# Mutations in a minibinder modelled against MsrB

Target, peptide methionine sulfoxide reductase MsrB: MSSSDRNDSRTDIVSRSDDKWREQLTPEQYRVCRQQGTEPPFTGALYHCKEKGEYHCSCCHQPLFSSEAKYDSGSGWPSYWQPLSDDAVTTEYDASHGMVRVEVKCARCQAHLGHVFPDGPQPTGMRYCINSVALSFVPPEQ

Starting binder, 65 residues: RIRYLLRIRREPAEGVVVIAAEILREAPDGPRVIDYAVAIRRDEDEAIRDALRFAREWLEEFEAQ

Folding the sequences together gives this model.
Amino acid sequence: MSSSDRNDSRTDIVSRSDDKWREQLTPEQYRVCRQQGTEPPFTGALYHCKEKGEYHCSCCHQPLFSSEAKYDSGSGWPSYWQPLSDDAVTTEYDASHGMVRVEVKCARCQAHLGHVFPDGPQPTGMRYCINSVALSFVPPEQ
Amino acid sequence: RIRYLLRIRREPAEGVVVIAAEILREAPDGPRVIDYAVAIRRDEDEAIRDALRFAREWLEEFEAQ
């Protein structure tokens, strides 16, 4: 009844209906970002991208990852050893159905991005394994 | 074609059974984990069934041509 009013402190949240997301996104973007799908490995347009710049959420366009944190994991998905900021993504522990993985979501619009694993390189030891279709590459501004 | 390997690994745990299901791909420097999940159950047979179901579903989705 009143709890949502007390939690309106974050002004950068993006919330849209599923119908509006479906109108805005390609079918594959919608399936992955809004329905928690996973793109096939080695097929994503950004898997081999080595250009300097940023990776932004395909849904809400907020910056999520830097090319400086991107590395070649060999996994078949774009991989990052950290997000751009502590507030760019959220993680959710999912233990339902007896299986456990850590989902990574866009903190602004809750898009499903992928998963995070503790088998990554220094300095963080983390591998953020992110669907290419959930990202848009943005080159640096001049 | 990409070939995937499955590795099932029991982790030490007290009071529960923890089984990791790891999907690996061959690479020039040896097999590499590309995806995994962990089954946590009180019963080992249940944990193994969950792990194998994850791997079967993964392969059906991504190994199909």

All structures and outcomes described here are computed, and none is an experimental measurement.

The binder's third strand lies along the target, with Val38 and Ile40 forming backbone hydrogen bonds to the target's Val100 and Gly98. From this strand, Asp35 makes a salt bridge with target Arg101, and Ala37 and Ala39 rest against target Met99. The binder's helix adds Phe54, also on Met99, and Phe62, on a target loop containing Thr38, Pro40 and Pro41. Each variant is built on the running best and compared with it, beginning with the starting design.

## I34Y, R53E and F54Y

Together, I34Y, R53E and F54Y reduce predicted binding. In the starting binder, strand residue Ile34 packs against target Ser75 and makes a backbone hydrogen bond to target Arg127. On the helix, Arg53 grazes target His97 and Phe54 meets Met99. The variant cannot be placed reliably, so the two new hydroxyl groups and the charge reversal all remain possible causes.

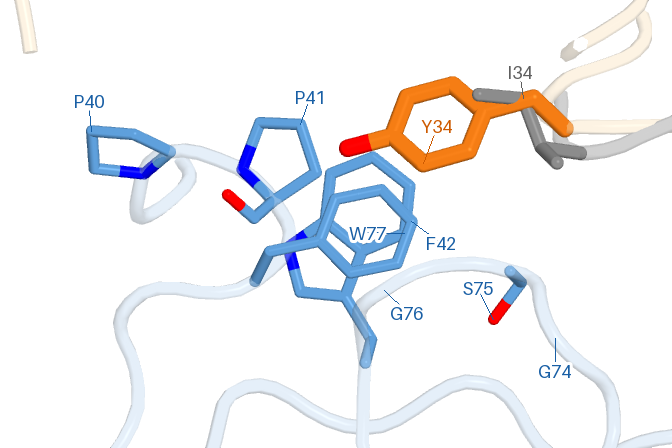
I34Y, overlaid on the earlier pose near target Pro41, Phe42, Ser75 and Trp77, with the old side chain gray, the new one orange and target residues blue. Each close-up shows one of several predicted models, with close polar atoms joined by dashes; the text follows the consensus of the predictions, so the two can differ.

## D35N

Predicted binding is reduced by D35N alone. Asparagine is about the size of aspartate but neutral, so it cannot maintain the binder's salt bridge to target Arg101. No dependable pose remains, which suggests that this charge pair helps anchor the strand.

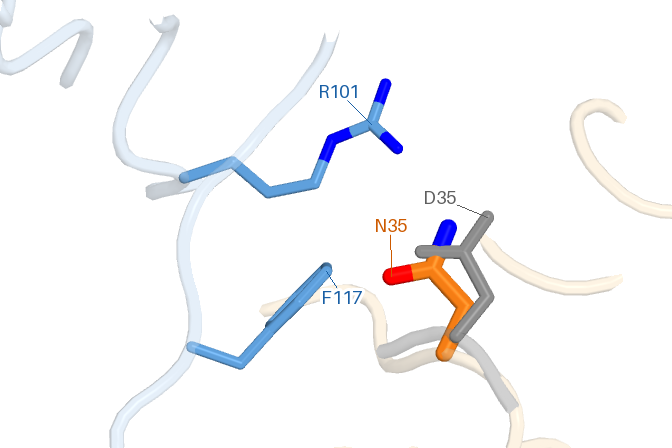
D35N, overlaid on the earlier pose beside target Arg101 and Phe117.

## R32K

R32K leaves predicted binding essentially unchanged. Arg32, on the binder's third strand, hydrogen-bonds to the backbone of target Ser73 and lies against Gly74, whereas lysine makes no lasting contact. These interactions therefore seem to contribute little. The starting design remains the running best.

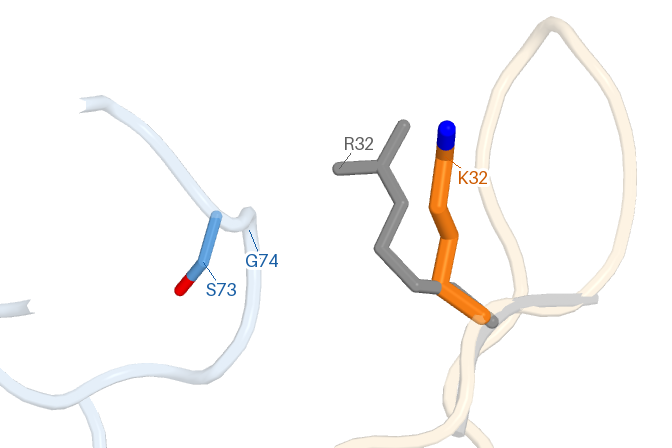
R32K beside target Ser73 and Gly74.

## I34F and F62S

With I34F and F62S, predicted binding is reduced. Phenylalanine puts a rigid ring where binder Ile34 meets target Ser75, while serine removes the ring that covers the target's Thr38, Pro40 and Pro41. Aromatic rings pack well on proline, making that loss a plausible cause, but the pose is uncertain and neither mutation is tested alone.

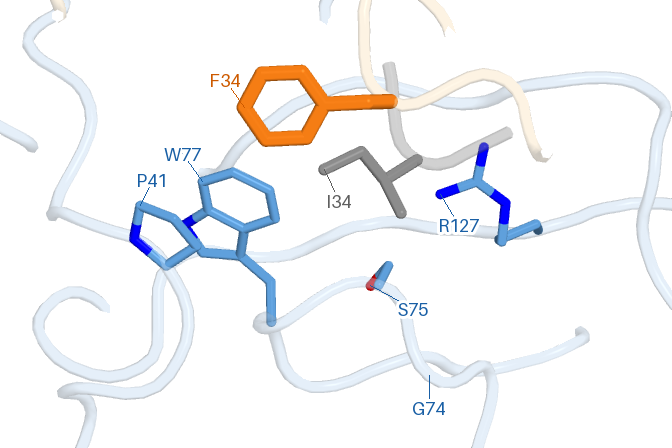
I34F near target Pro41, Ser75, Trp77 and Arg127.

## V18P and Y36R

The pair V18P and Y36R makes no appreciable difference to predicted binding. Binder position 18, on the second strand, has no persistent target contact as either residue. On the third strand, Tyr36 packs against target Phe117 and Pro118, and arginine keeps only the Phe117 contact. Binder Arg25 also loses its hydrogen bond to the backbone of target Gly74. An aromatic ring at position 36 appears dispensable, and neither mutation is kept.

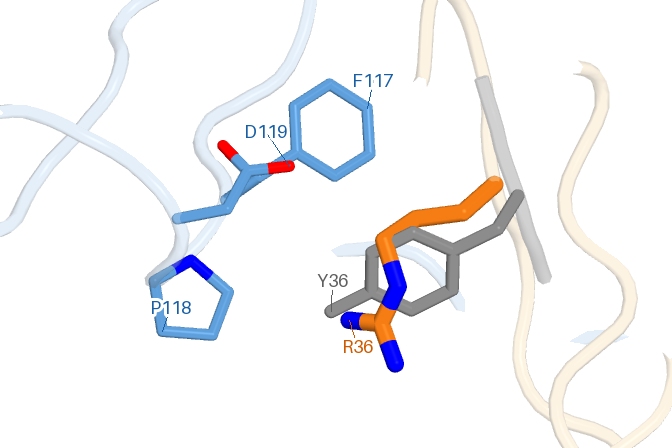
Y36R beside target Phe117, Pro118 and Asp119.

## I2V and A37E

Combining I2V with A37E reduces predicted binding. Valine shortens a binder loop residue that touches target Phe42. Glutamate replaces the small Ala37, which sits against target Met99 and Arg101. Although an acid might seem to suit that arginine, there may be too little room for it. The model gives no trustworthy pose to settle this.

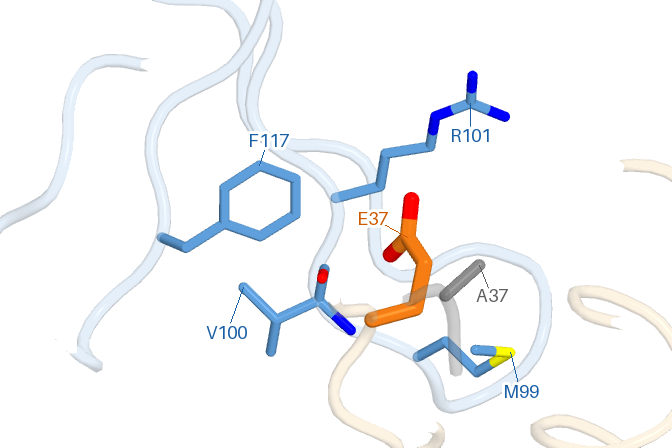
A37E near target Met99, Val100, Arg101 and Phe117.

## I34M, Y36R and D50V

Predicted binding is greatly improved by I34M, Y36R and D50V together. Binder Met34 keeps the Ser75 contact and the backbone hydrogen bond to Arg127, and also reaches the target's Pro41, Phe42 and Trp77. Its flexible, unbranched side chain seems suited to fitting among these rings. Arg36 again rests on target Phe117.

On the binder's helix, Val50 packs against target Gly98 and Met99, which the charged Asp50 only brushed, and Trp58 gains a contact with target Trp77. Since Y36R brought no gain alongside V18P, the new nonpolar packing is the likelier explanation, though no mutation is isolated. All three are carried forward in the new running best.

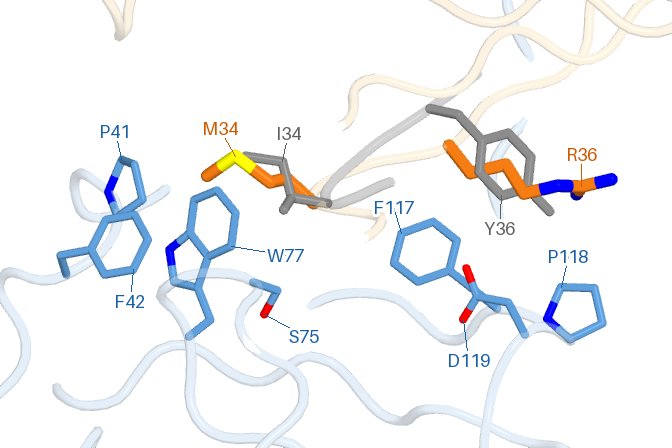
I34M and Y36R with target Pro41, Phe42, Ser75, Trp77, Phe117 and Asp119.

## A39E

On its own, A39E reduces predicted binding. Glutamate still touches target Met99, as the binder's alanine did, but nearby binder Arg41 loses a hydrogen bond to the backbone of target Gly98. A larger, charged side chain probably suits the nonpolar methionine poorly and disturbs this end of the strand.

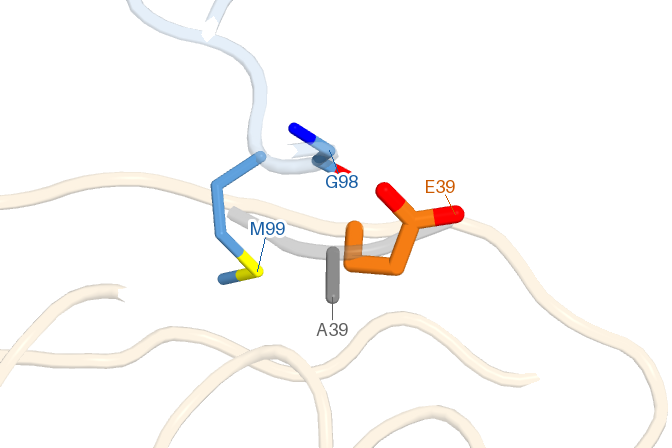
A39E beside target Gly98 and Met99.

## A37E, V50L and F54M

A37E, V50L and F54M bring a large reduction in predicted binding. All three binder positions contact target Met99 in the running best, so the variant adds charge and bulk around that residue while removing an aromatic ring. Its placement is unreliable. A37E recurs from an earlier reduction, but the helix mutations could also contribute.

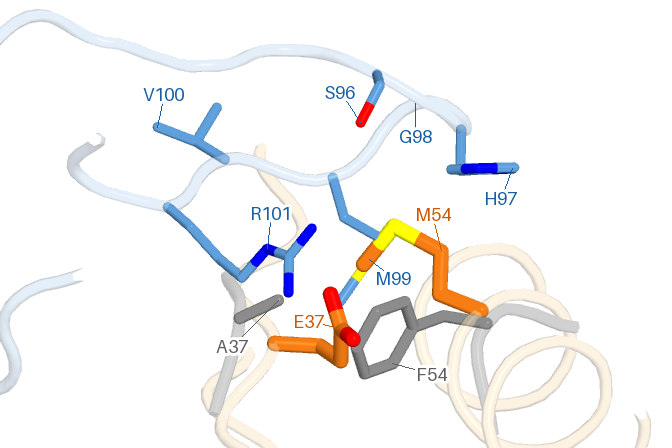
A37E and F54M, overlaid on the earlier pose near target His97, Met99 and Arg101.

## A37E and R41K

Predicted binding is sharply reduced when A37E accompanies R41K. Lysine preserves the charge of binder Arg41 but lacks the guanidinium group, which may matter for the hydrogen bond to target Gly98. Again no credible pose emerges. Glutamate at binder position 37 has now accompanied reductions with three different sets of partners, implicating it without isolating it.

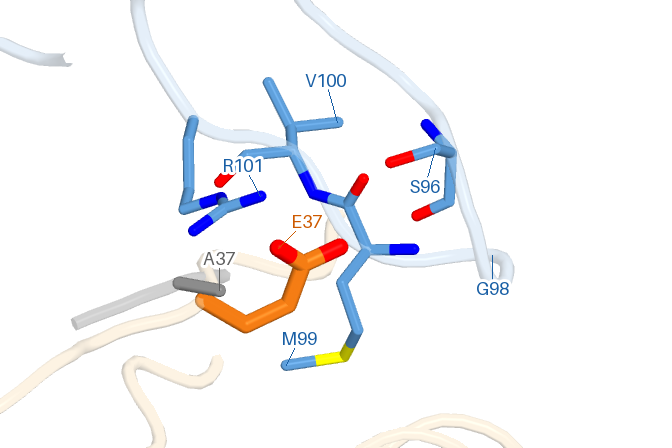
A37E, overlaid on the earlier pose near target Met99, Val100 and Arg101.

## R32H and E57R

After R32H and E57R, predicted binding is about the same. Binder His32 reproduces arginine's contacts with target Ser73 and Gly74. On the helix, Arg57 hydrogen-bonds to target His97, as glutamate did, and adds some packing there. Histidine can donate or accept hydrogen bonds, which may explain why the target tolerates the charge reversal. Neither mutation is retained.

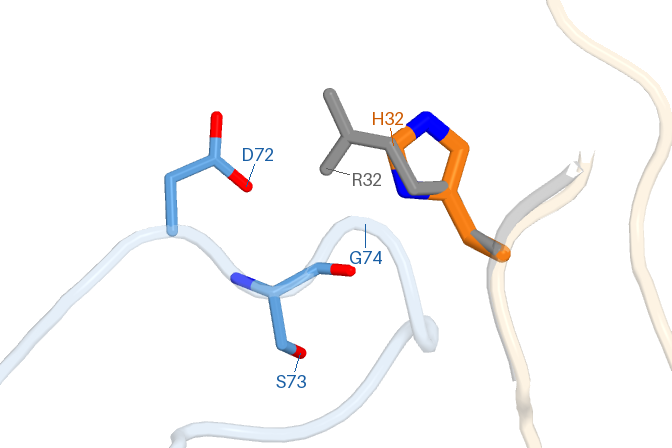
R32H beside target Asp72, Ser73 and Gly74.

## A37L and E57D

A37L with E57D greatly reduces predicted binding. Leucine brings uncharged bulk to the binder position facing target Met99 and Arg101, and the shorter Asp57 may no longer reach target His97. With no reliable pose, either could be responsible, but crowding at position 37 would account for both the leucine and the glutamate variants.

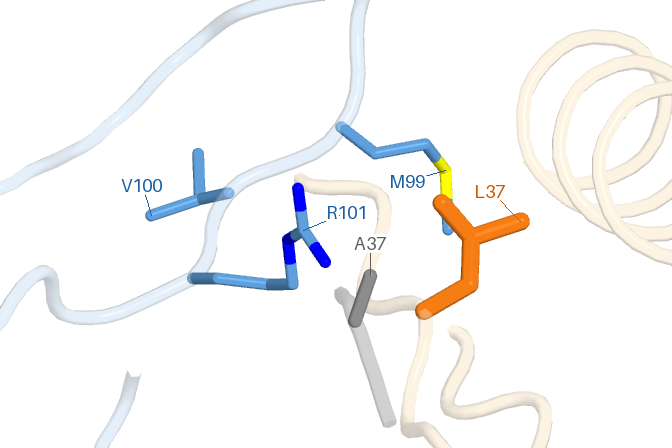
A37L, overlaid on the earlier pose beside target Met99, Val100 and Arg101.

## V16P

Predicted binding is effectively unchanged by V16P. This binder loop position makes no sustained target contact before or after, and the loop apparently accommodates proline's restricted backbone. The mutation is not kept.

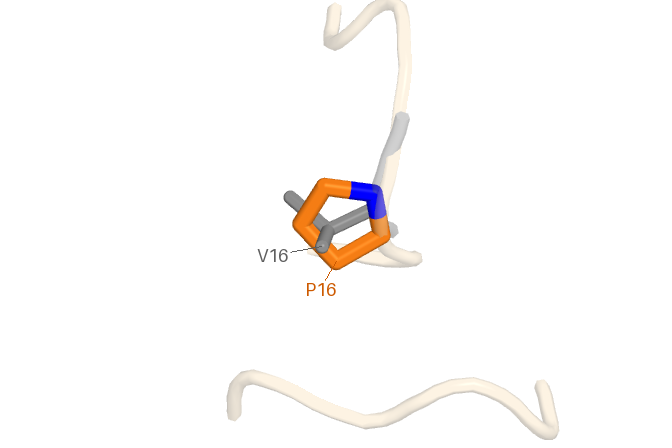
V16P, with no target residue close enough to be drawn.

## R53N

R53N has no clear effect on predicted binding. The binder's helical Arg53 only skims target His97, and the shorter asparagine loses even that contact, evidently a marginal one. The running best keeps arginine.

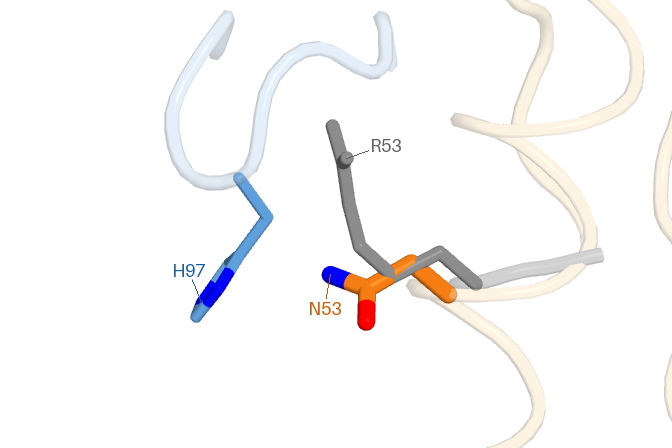
R53N near target His97.

## F54W

F54W improves predicted binding. Both the old and the new binder side chain pack against target Met99, so no added partner explains the gain. The broader indole ring probably covers the methionine more fully, and sulfur interacts favorably with aromatic faces. Trp54 joins the running best.

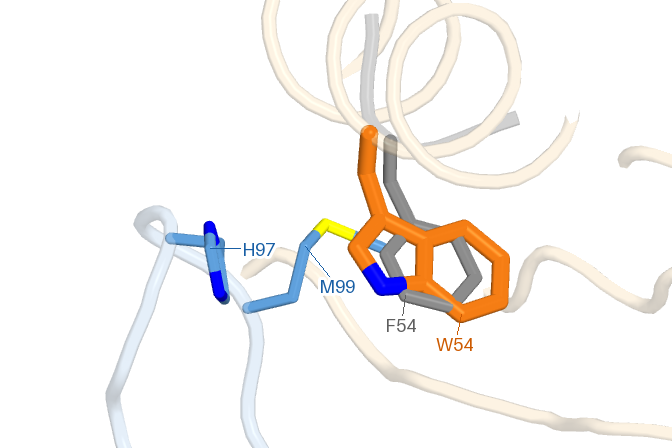
F54W beside target His97 and Met99.

## A37G and E63G

With A37G and E63G, predicted binding is improved. Binder Gly37 only lightly touches target Met99, Val100 and Arg101, and position 63, in the binder's terminal loop, has no steady contact as either residue. Binder Arg36 gains a salt bridge with target Asp119. Meanwhile, binder Ile2 leaves target Phe42, and Arg25 and Arg32 lose their hydrogen bonds to the target backbone.

Removing the alanine methyl may let the strand settle differently, consistent with tight space at position 37, although a contribution from E63G cannot be excluded. Both mutations are carried forward.

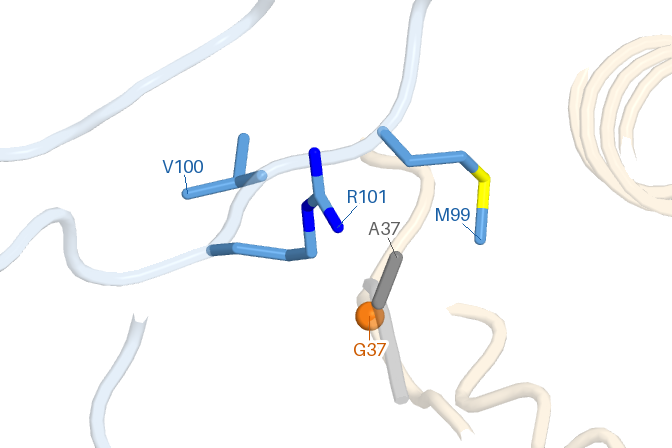
A37G beside target Met99, Val100 and Arg101.

## The resulting design

The best design overall carries I34M, Y36R, A37G, D50V, F54W and E63G. Its predicted binding is greatly improved over the start, and its interface is modelled with confidence.

Final binder: RIRYLLRIRREPAEGVVVIAAEILREAPDGPRVMDRGVAIRRDEDEAIRVALRWAREWLEEFGAQ

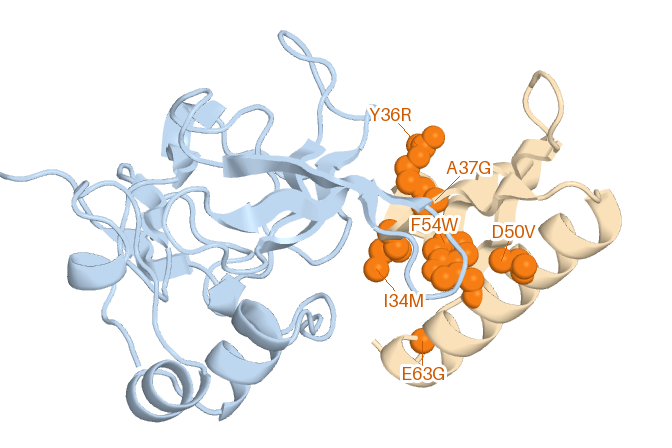
The whole final complex, with the target pale blue, the binder pale orange and side chains that differ from the start as orange spheres.

## What the target wants from a binder

The predictions favor a binder strand paired through the backbone of Val38 with target Val100. Along it, they favor an acid at position 35 for target Arg101 and a flexible nonpolar residue, methionine, at 34 for the target's Pro41, Phe42 and Trp77. Arginine at 36 can pair with target Asp119, although its separate benefit is unproven.

On the binder's helix, the preferred design has small nonpolar residues at 50 and 51 against target Gly98 and Met99, and a large aromatic at 54 over Met99. Trp58 meets target Trp77, and Phe62 covers the target's Pro40 and Pro41.

Binder positions 37 and 39 are best kept small and uncharged. The predictions disfavor neutralizing Asp35 or placing glutamate at 39. On the weaker evidence of combined mutations, they also disfavor glutamate or leucine at 37, an aromatic at 34 and serine at 62. Positions 16, 18, 32 and 53 appear more tolerant, with little gained or lost in the variants that leave the central contacts intact.